A valine on a β-strand of the target offered a binder both a hydrophobic side chain and an accessible backbone, and in the starting model CDR2 of a 119-residue nanobody lay against it. The target was tRNA 2-thiouridine synthesizing protein A (TusA) from Nitrososphaerota. All structures and binding changes described here were computed, not measured.

Target sequence: MNFFLKIDQSLDVKGLVCPIPVLKTKQFISKMESGQVLEISATDPASKEDIPAWANRVGHEIIEVKEEDNHLKFILRKK

Starting nanobody: QLQLVESGGGLVQPGGSLRLSCEASGFTVSSSSMYWYRQAPGKQRELVAFITSSGYIKYADSVKGRFTISRDNAKNTVYLQMNSLRPEDTAIYYCAKLSIEGRILEFYWGKGTPVTVSS

Folding the sequences together gives this model.
Amino acid sequence: MNFFLKIDQSLDVKGLVCPIPVLKTKQFISKMESGQVLEISATDPASKEDIPAWANRVGHEIIEVKEEDNHLKFILRKK
Amino acid sequence: QLQLVESGGGLVQPGGSLRLSCEASGFTVSSSSMYWYRQAPGKQRELVAFITSSGYIKYADSVKGRFTISRDNAKNTVYLQMNSLRPEDTAIYYCAKLSIEGRILEFYWGKGTPVTVSS
């Protein structure tokens, strides 16, 4: 098993509001290859529930959900 | 130094319960994703459960409804409560911490605690 991964892509959706952060995440990750890791930065509080719910529904791996001082950070691995 | 120490494993009969503990030092358990993995003899490690720094929790399908991950920030410890144990739960159970440095994600593993479910 691989014990470390790299963040392959980063998506900044800070300042955007529901439903835009999850829609942009969906569009962005659709262009990535399976197994690649995406970092997402968001500010809309709805993203805390919306992005994990979407990722879990479609089967992307959730690696981290973190609240930082003024934004949310998500780390996903494309299925 | 970063350290993860698992404890609470042992021999238990089918249907029994065990509570595993993972005591962390060198970092705060609420600052990163924490994982439980298990490895049966001759098999690869498989995910059992994880809890993210924000508190999002996910379980492997095979343990849903039987296992509960939790953390106690005052004790800097992550737990795995295992109920309704089955022989197929027999494995070495590992606690793991996700470390993020720049763009590198790395798992730091404890030494494991063995669990045997057998009559």

Residues were numbered sequentially along each chain, without an antibody scheme, making that valine V65. The binder's CDR1 and CDR2 met the target strand from I62 to V65, while CDR3 ran along target residues F3 to I7, pairing backbone with backbone. Each design was compared with the working design, the best found up to that point.

The first design carried F107I in CDR3, where the phenylalanine had shared a backbone hydrogen bond with target F3. Owing to this mutation, the predicted complex weakened greatly, and the starting design was kept. No reliable pose emerged, so the contacts offered no explanation.

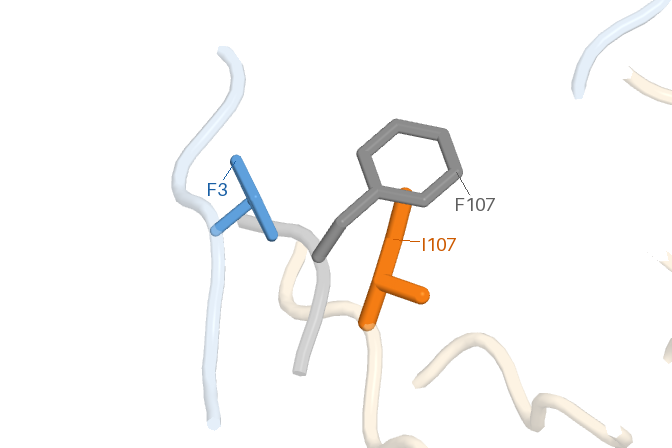
F107I is shown beside target F3, with the old side chain gray, the new one orange and target residues blue. Each close-up shows one of several predicted models, with close polar atoms joined by dashes; the discussion ignores those that don't recur across predictions.

The next design paired F107S with T52V in CDR2, where threonine had rested against target E64 and V65 and hydrogen-bonded to the V65 backbone. The effect on computed binding was a large reduction, and the binder could not be placed with confidence. Valine resembles threonine but lacks its hydroxyl, a plausible cost that could not be separated from that of F107S.

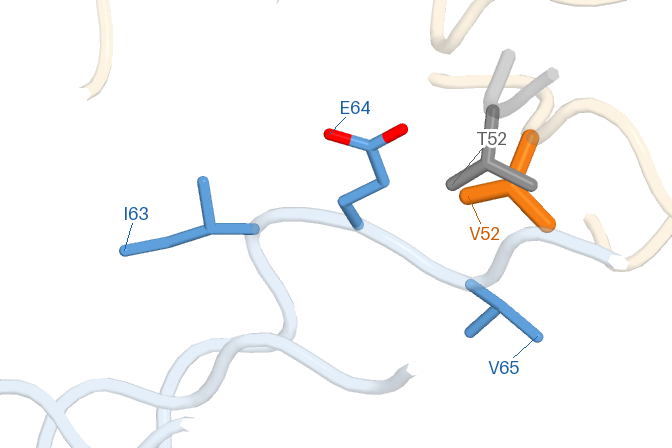
T52V is shown with target I63, E64 and V65.

F107I was then combined with Y35R in CDR1, whose tyrosine had hydrogen-bonded to the backbone of target I63. Under this pair, predicted binding was better, and it became the working design. R35 and I107 kept their predecessors' bonds, and I107 also packed against target F3. Binder S54 reached target K66, while binder S33 lost its bonds to target I63 and E64. Since F107I alone had fared badly, Y35R made the difference in this background, perhaps by letting the loops settle differently.

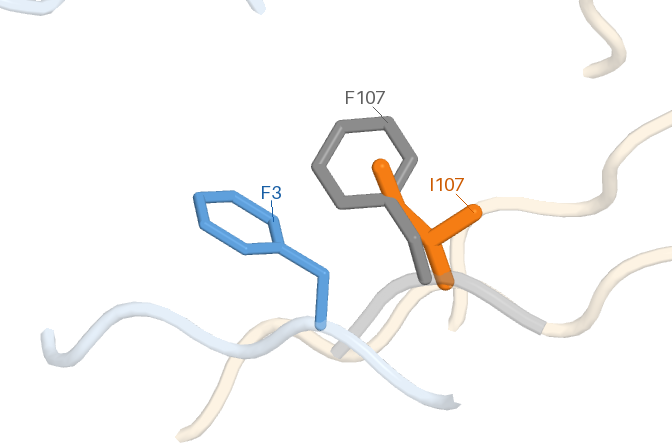
F107I is shown against target F3.

S53W and L105V followed. In CDR2, S53 had only grazed target E64 to K66, whereas L105 in CDR3 had paired with the backbone of target L5 and nestled among L5, I7, I63 and I75. Considered together, the mutations tended to worsen modelled binding severely, leaving no dependable pose. Valine may have been too short for that hydrophobic patch, or tryptophan too bulky beside the strand.

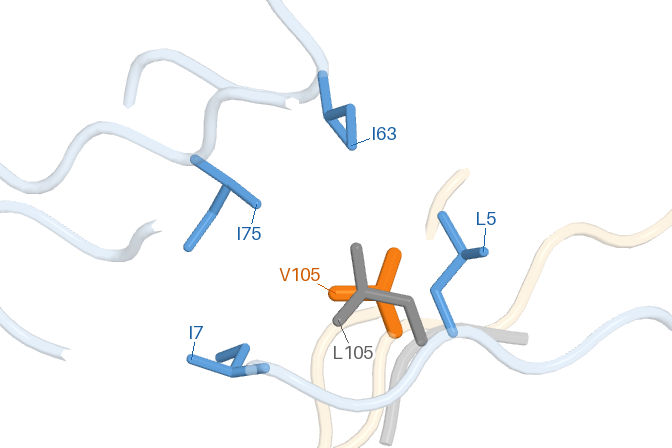
L105V is shown among target L5, I7, I63 and I75.

S54W replaced a CDR2 serine that had hydrogen-bonded to the backbone of target V65 and touched V65 and K66. The complex was predicted to weaken as a result, and the mutation was dropped. The pose was uncertain, but an indole ring probably fitted poorly where the two backbones ran so close.

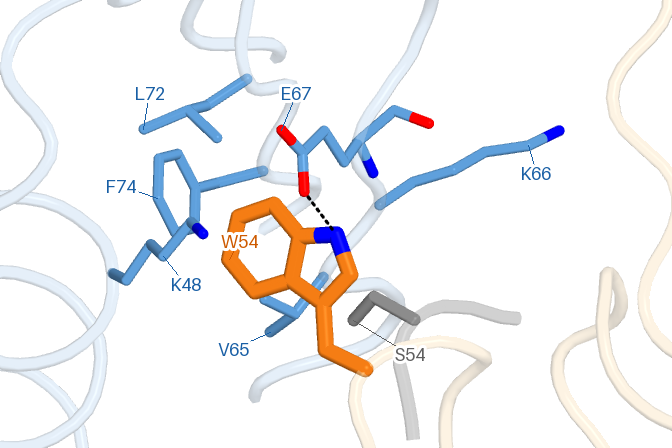
S54W is shown with target V65, K66, E67 and their neighbours.

Another design changed CDR3 with R103Y and I107M. R103 had lain against target I7 and hydrogen-bonded to its backbone and to target S10, while I107 had held target F3. Judged against the working design, the effect was a steep fall in predicted binding, with no convincing placement. The loss of arginine's flexible, hydrogen-bonding side chain may have contributed, although neither mutation was isolated here.

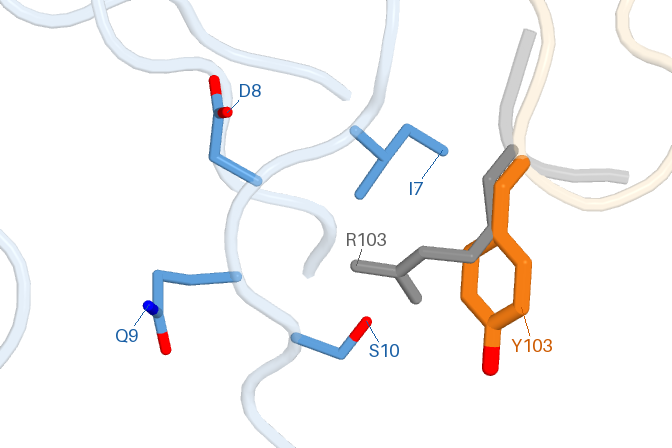
R103Y is shown beside target I7, D8, Q9 and S10.

S33A in CDR1 and S53Q in CDR2 replaced serines that had only brushed the target, the former at I63 and E64 and the latter at E64 to K66. With these mutations, computed binding was better, and both were carried forward. Q53 bonded through its backbone to target E64, lay against K66 and hydrogen-bonded to the E67 backbone. A33 remained marginal, and binder I100 drew away from target I75. Glutamine's longer polar reach was a likely reason, though alanine's share was unknown.

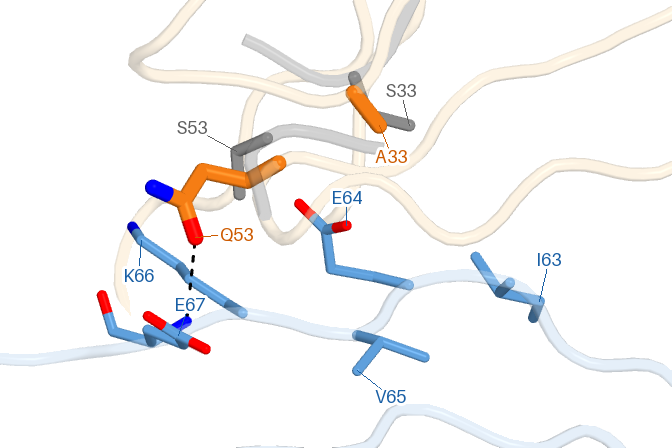
S53Q and S33A are shown along target I63 to E67.

S54G and Y56Q were next, both in CDR2. S54 had bonded to the target V65 backbone and touched V65 and E67, while Y56 had covered target P52, I62 and V65 and hydrogen-bonded to target N56. Taken together, they were predicted to worsen binding sharply, and no trustworthy pose remained. Glycine may have loosened the loop, and glutamine offered no ring to cover the hydrophobic surface.

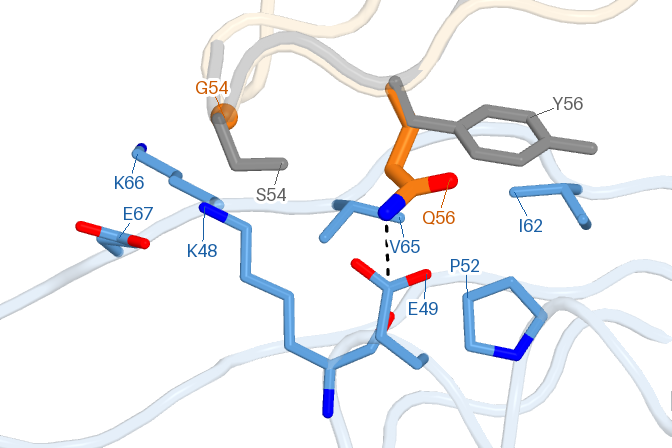
S54G and Y56Q are shown with target residues including P52, I62, V65 and E67.

The same serine was changed by S54T, together with S32K at a CDR1 position that had skimmed target E64. Owing to the pair, the modelled complex weakened, and the working design stood. T54 kept the bonds to target V65 and added contact with K66, while K32 found no steady partner. Binder E106 gained a bond to target N2, but binder L105 and Y108 lost their packing against target I7 and N2, respectively. Those distant losses may have outweighed the gains.

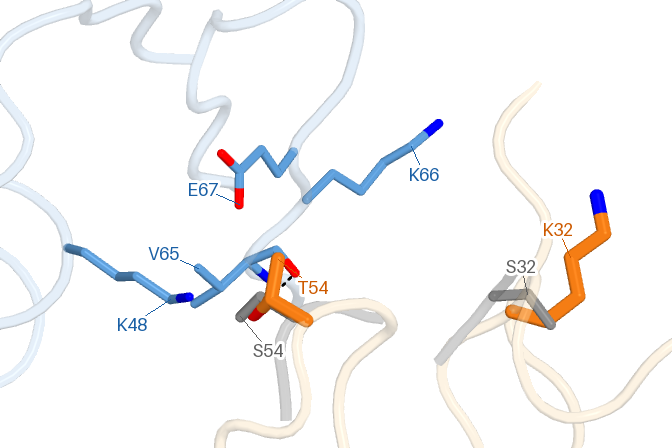
S54T and S32K are shown with target K48, V65, K66 and E67.

S32N altered that peripheral CDR1 serine again, while Y56W replaced the tyrosine over target P52, I62 and V65. Their effect on predicted binding was a reduction. N32 made no lasting contact, and W56 covered the same patch but merely pressed against target N56. Losing tyrosine's hydrogen bond there was a possible cause, although a cost of replacing binder S32 could not be excluded.

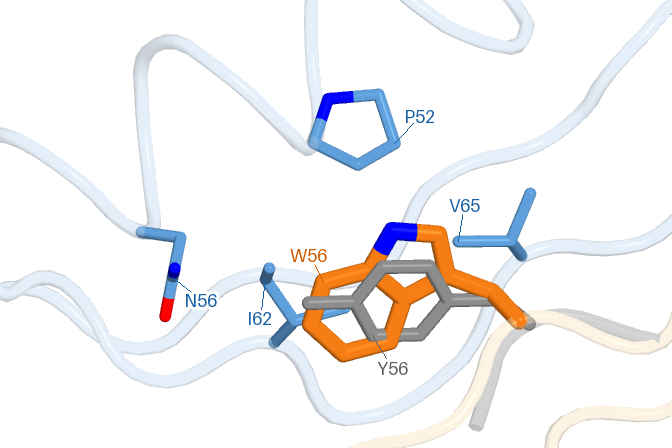
Y56W is shown over target P52, N56, I62 and V65.

I100F enlarged a CDR3 residue that had scarcely reached target E64 and I75. Under this mutation, computed binding was far worse. F100 did pack against both residues, but binder L105 lost contact with target I7. The ring may have gained its contacts by displacing a more useful part of the loop.

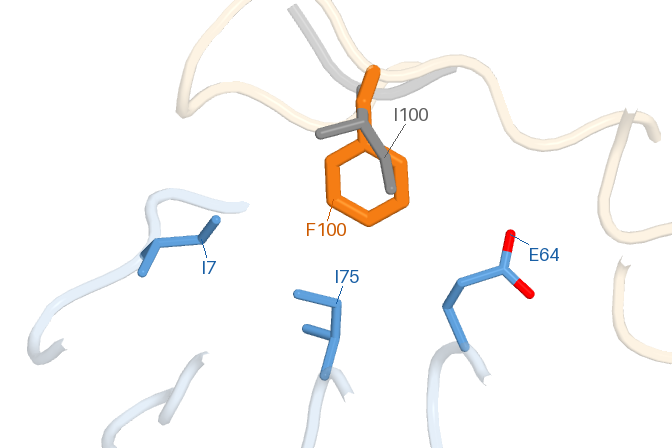
I100F is shown with target I7, E64 and I75.

T52V was then joined by K58N in CDR2. T52 had hydrogen-bonded to the backbone of target V65, and K58 to target N56. Considered as a pair, they tended to worsen predicted binding greatly, and the pose became unreliable. Valine had no hydroxyl to offer and asparagine may have been too short, so both polar links could have been lost.

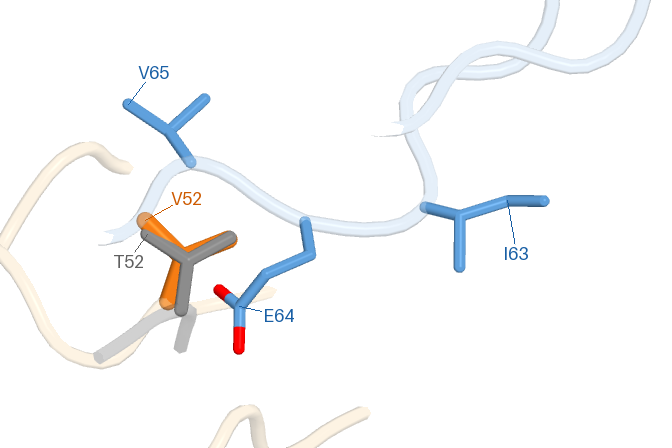
T52V is shown beside target I63, E64 and V65.

T52K changed the same threonine, alongside R103W at the arginine that now bonded to target S10 and the backbones of I7 and D8. As a result of these mutations, the complex was expected to weaken greatly. No firm pose was found, but lysine was probably a poor substitute for a short hydroxyl side chain, as was tryptophan for arginine.

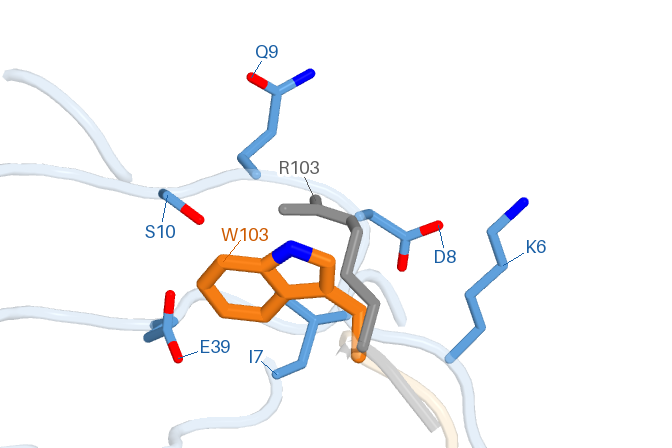
R103W is shown laid onto the earlier design's pose, near target K6 to S10 and E39.

R103F changed that arginine alone. The effect on modelled binding, relative to the working design, was a large reduction, again without a credible pose. Phenylalanine's side chain cannot donate hydrogen bonds, and the result suggested that this target loop favored arginine's polar reach, consistent with the designs containing tyrosine or tryptophan there.

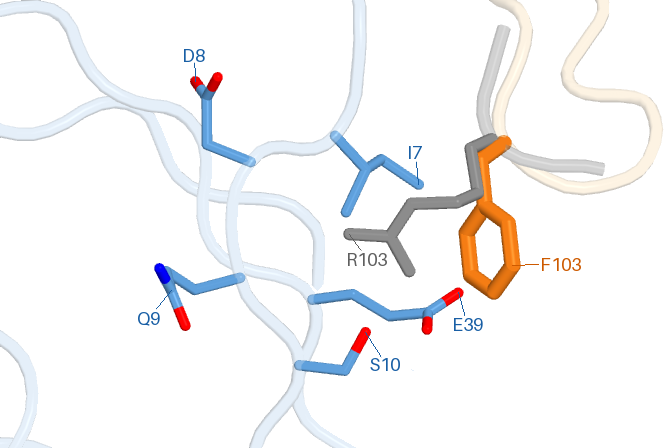
R103F is shown laid onto the earlier design's pose, near target I7 to S10 and E39.

S54A removed the hydroxyl from the serine that had bonded to the target V65 backbone and touched V65 and E67. Under this mutation, predicted binding was better, giving a new working design. A54 gave up the side-chain bond but kept the backbone pairing and packed against target V65, K66 and E67. Binder Q53 gained a backbone pairing with target V65, and binder L105 reached target F4. A methyl group may have let the backbones fit closely without glycine's flexibility or the bulk of threonine and tryptophan.

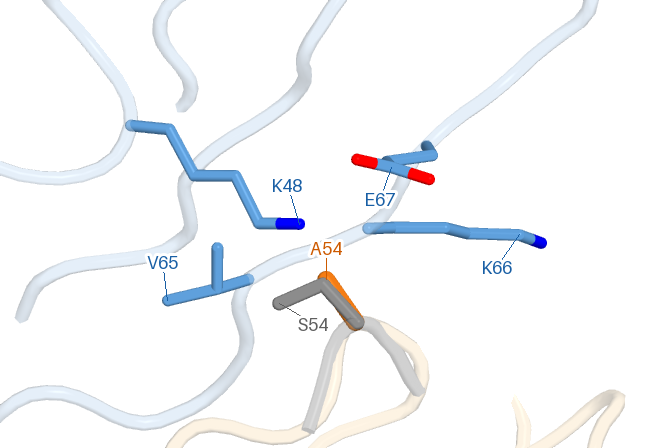
S54A is shown with target K48, V65, K66 and E67.

A54S restored that serine, together with I107M. By this stage I107 had paired with the backbone of target N2 and leaned on F4. Taken together, the mutations worsened computed binding greatly, and neither was kept. S54 regained its side-chain bond, but binder Q53 lost its pairing with target V65. M107 touched only target F3, and binder R35 and L98 left target F4, with R35 bonding to the target I63 backbone instead. Because serine alone had made a smaller difference, methionine probably added to the loss.

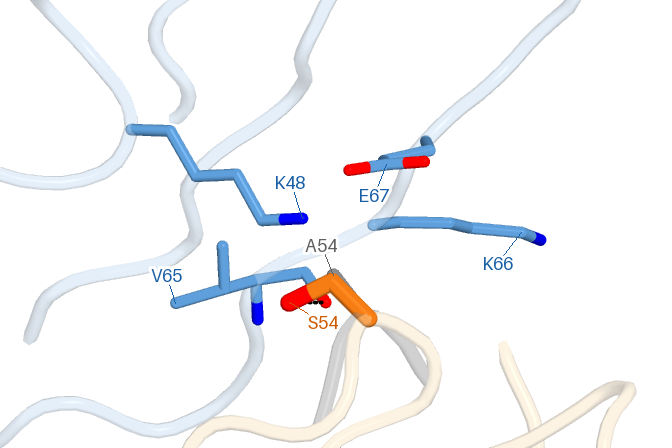
A54S is shown with target K48, V65, K66 and E67.

F50I replaced a CDR2 ring that had lightly touched target I62. Owing to this mutation, the predicted complex weakened, and the working design was retained. I50 only grazed target I62 and I63. Binder A33, R35 and L105 gained contacts at target I63 or E64, while binder R35 and L98 lost target F4 and binder I104 lost target F3. The ring may therefore have served mainly to position its neighbours.

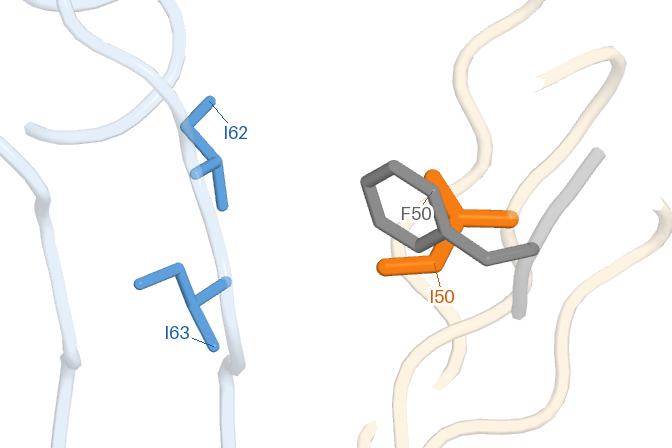
F50I is shown beside target I62 and I63.

The best design overall carried S33A, Y35R, S53Q, S54A and F107I. It had a confidently modelled interface and was predicted to bind far better than the starting nanobody.

Final sequence: QLQLVESGGGLVQPGGSLRLSCEASGFTVSSSAMRWYRQAPGKQRELVAFITQAGYIKYADSVKGRFTISRDNAKNTVYLQMNSLRPEDTAIYYCAKLSIEGRILEIYWGKGTPVTVSS

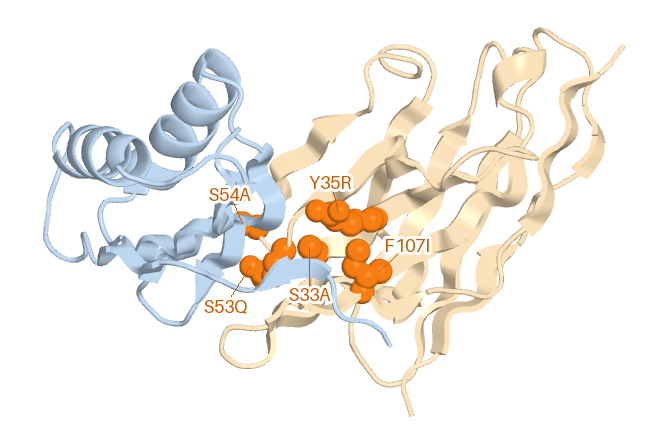
The whole final complex is shown with the target pale blue, the binder pale orange and the side chains that differ from the start as orange spheres.

The predictions favored a binder that paired with the target's backbone along two stretches. Around target V65, they favored a hydroxyl-bearing threonine at binder position 52, a long polar glutamine at 53 (introduced with A33) and a small alanine at 54. Binder Y56 covered the adjacent hydrophobic patch and, with K58, bonded to target N56. Along target N2 to I7, the preferred binder had arginine at 103 and aliphatic side chains at 104, 105 and 107, with R35 and L98 closing around target F4. Isoleucine at 107 was favored only in the company of R35.

The predictions disfavored aromatic replacements at binder positions 54, 100 and 103, and exchanging the ring at 50 for isoleucine. With less certainty, because the mutations came in pairs, they also disfavored replacing binder S32, T52 or Y56, shortening L105, or placing methionine at 107. New local contacts tended not to improve predicted binding when they came with a loss of packing along the target's N-terminal stretch.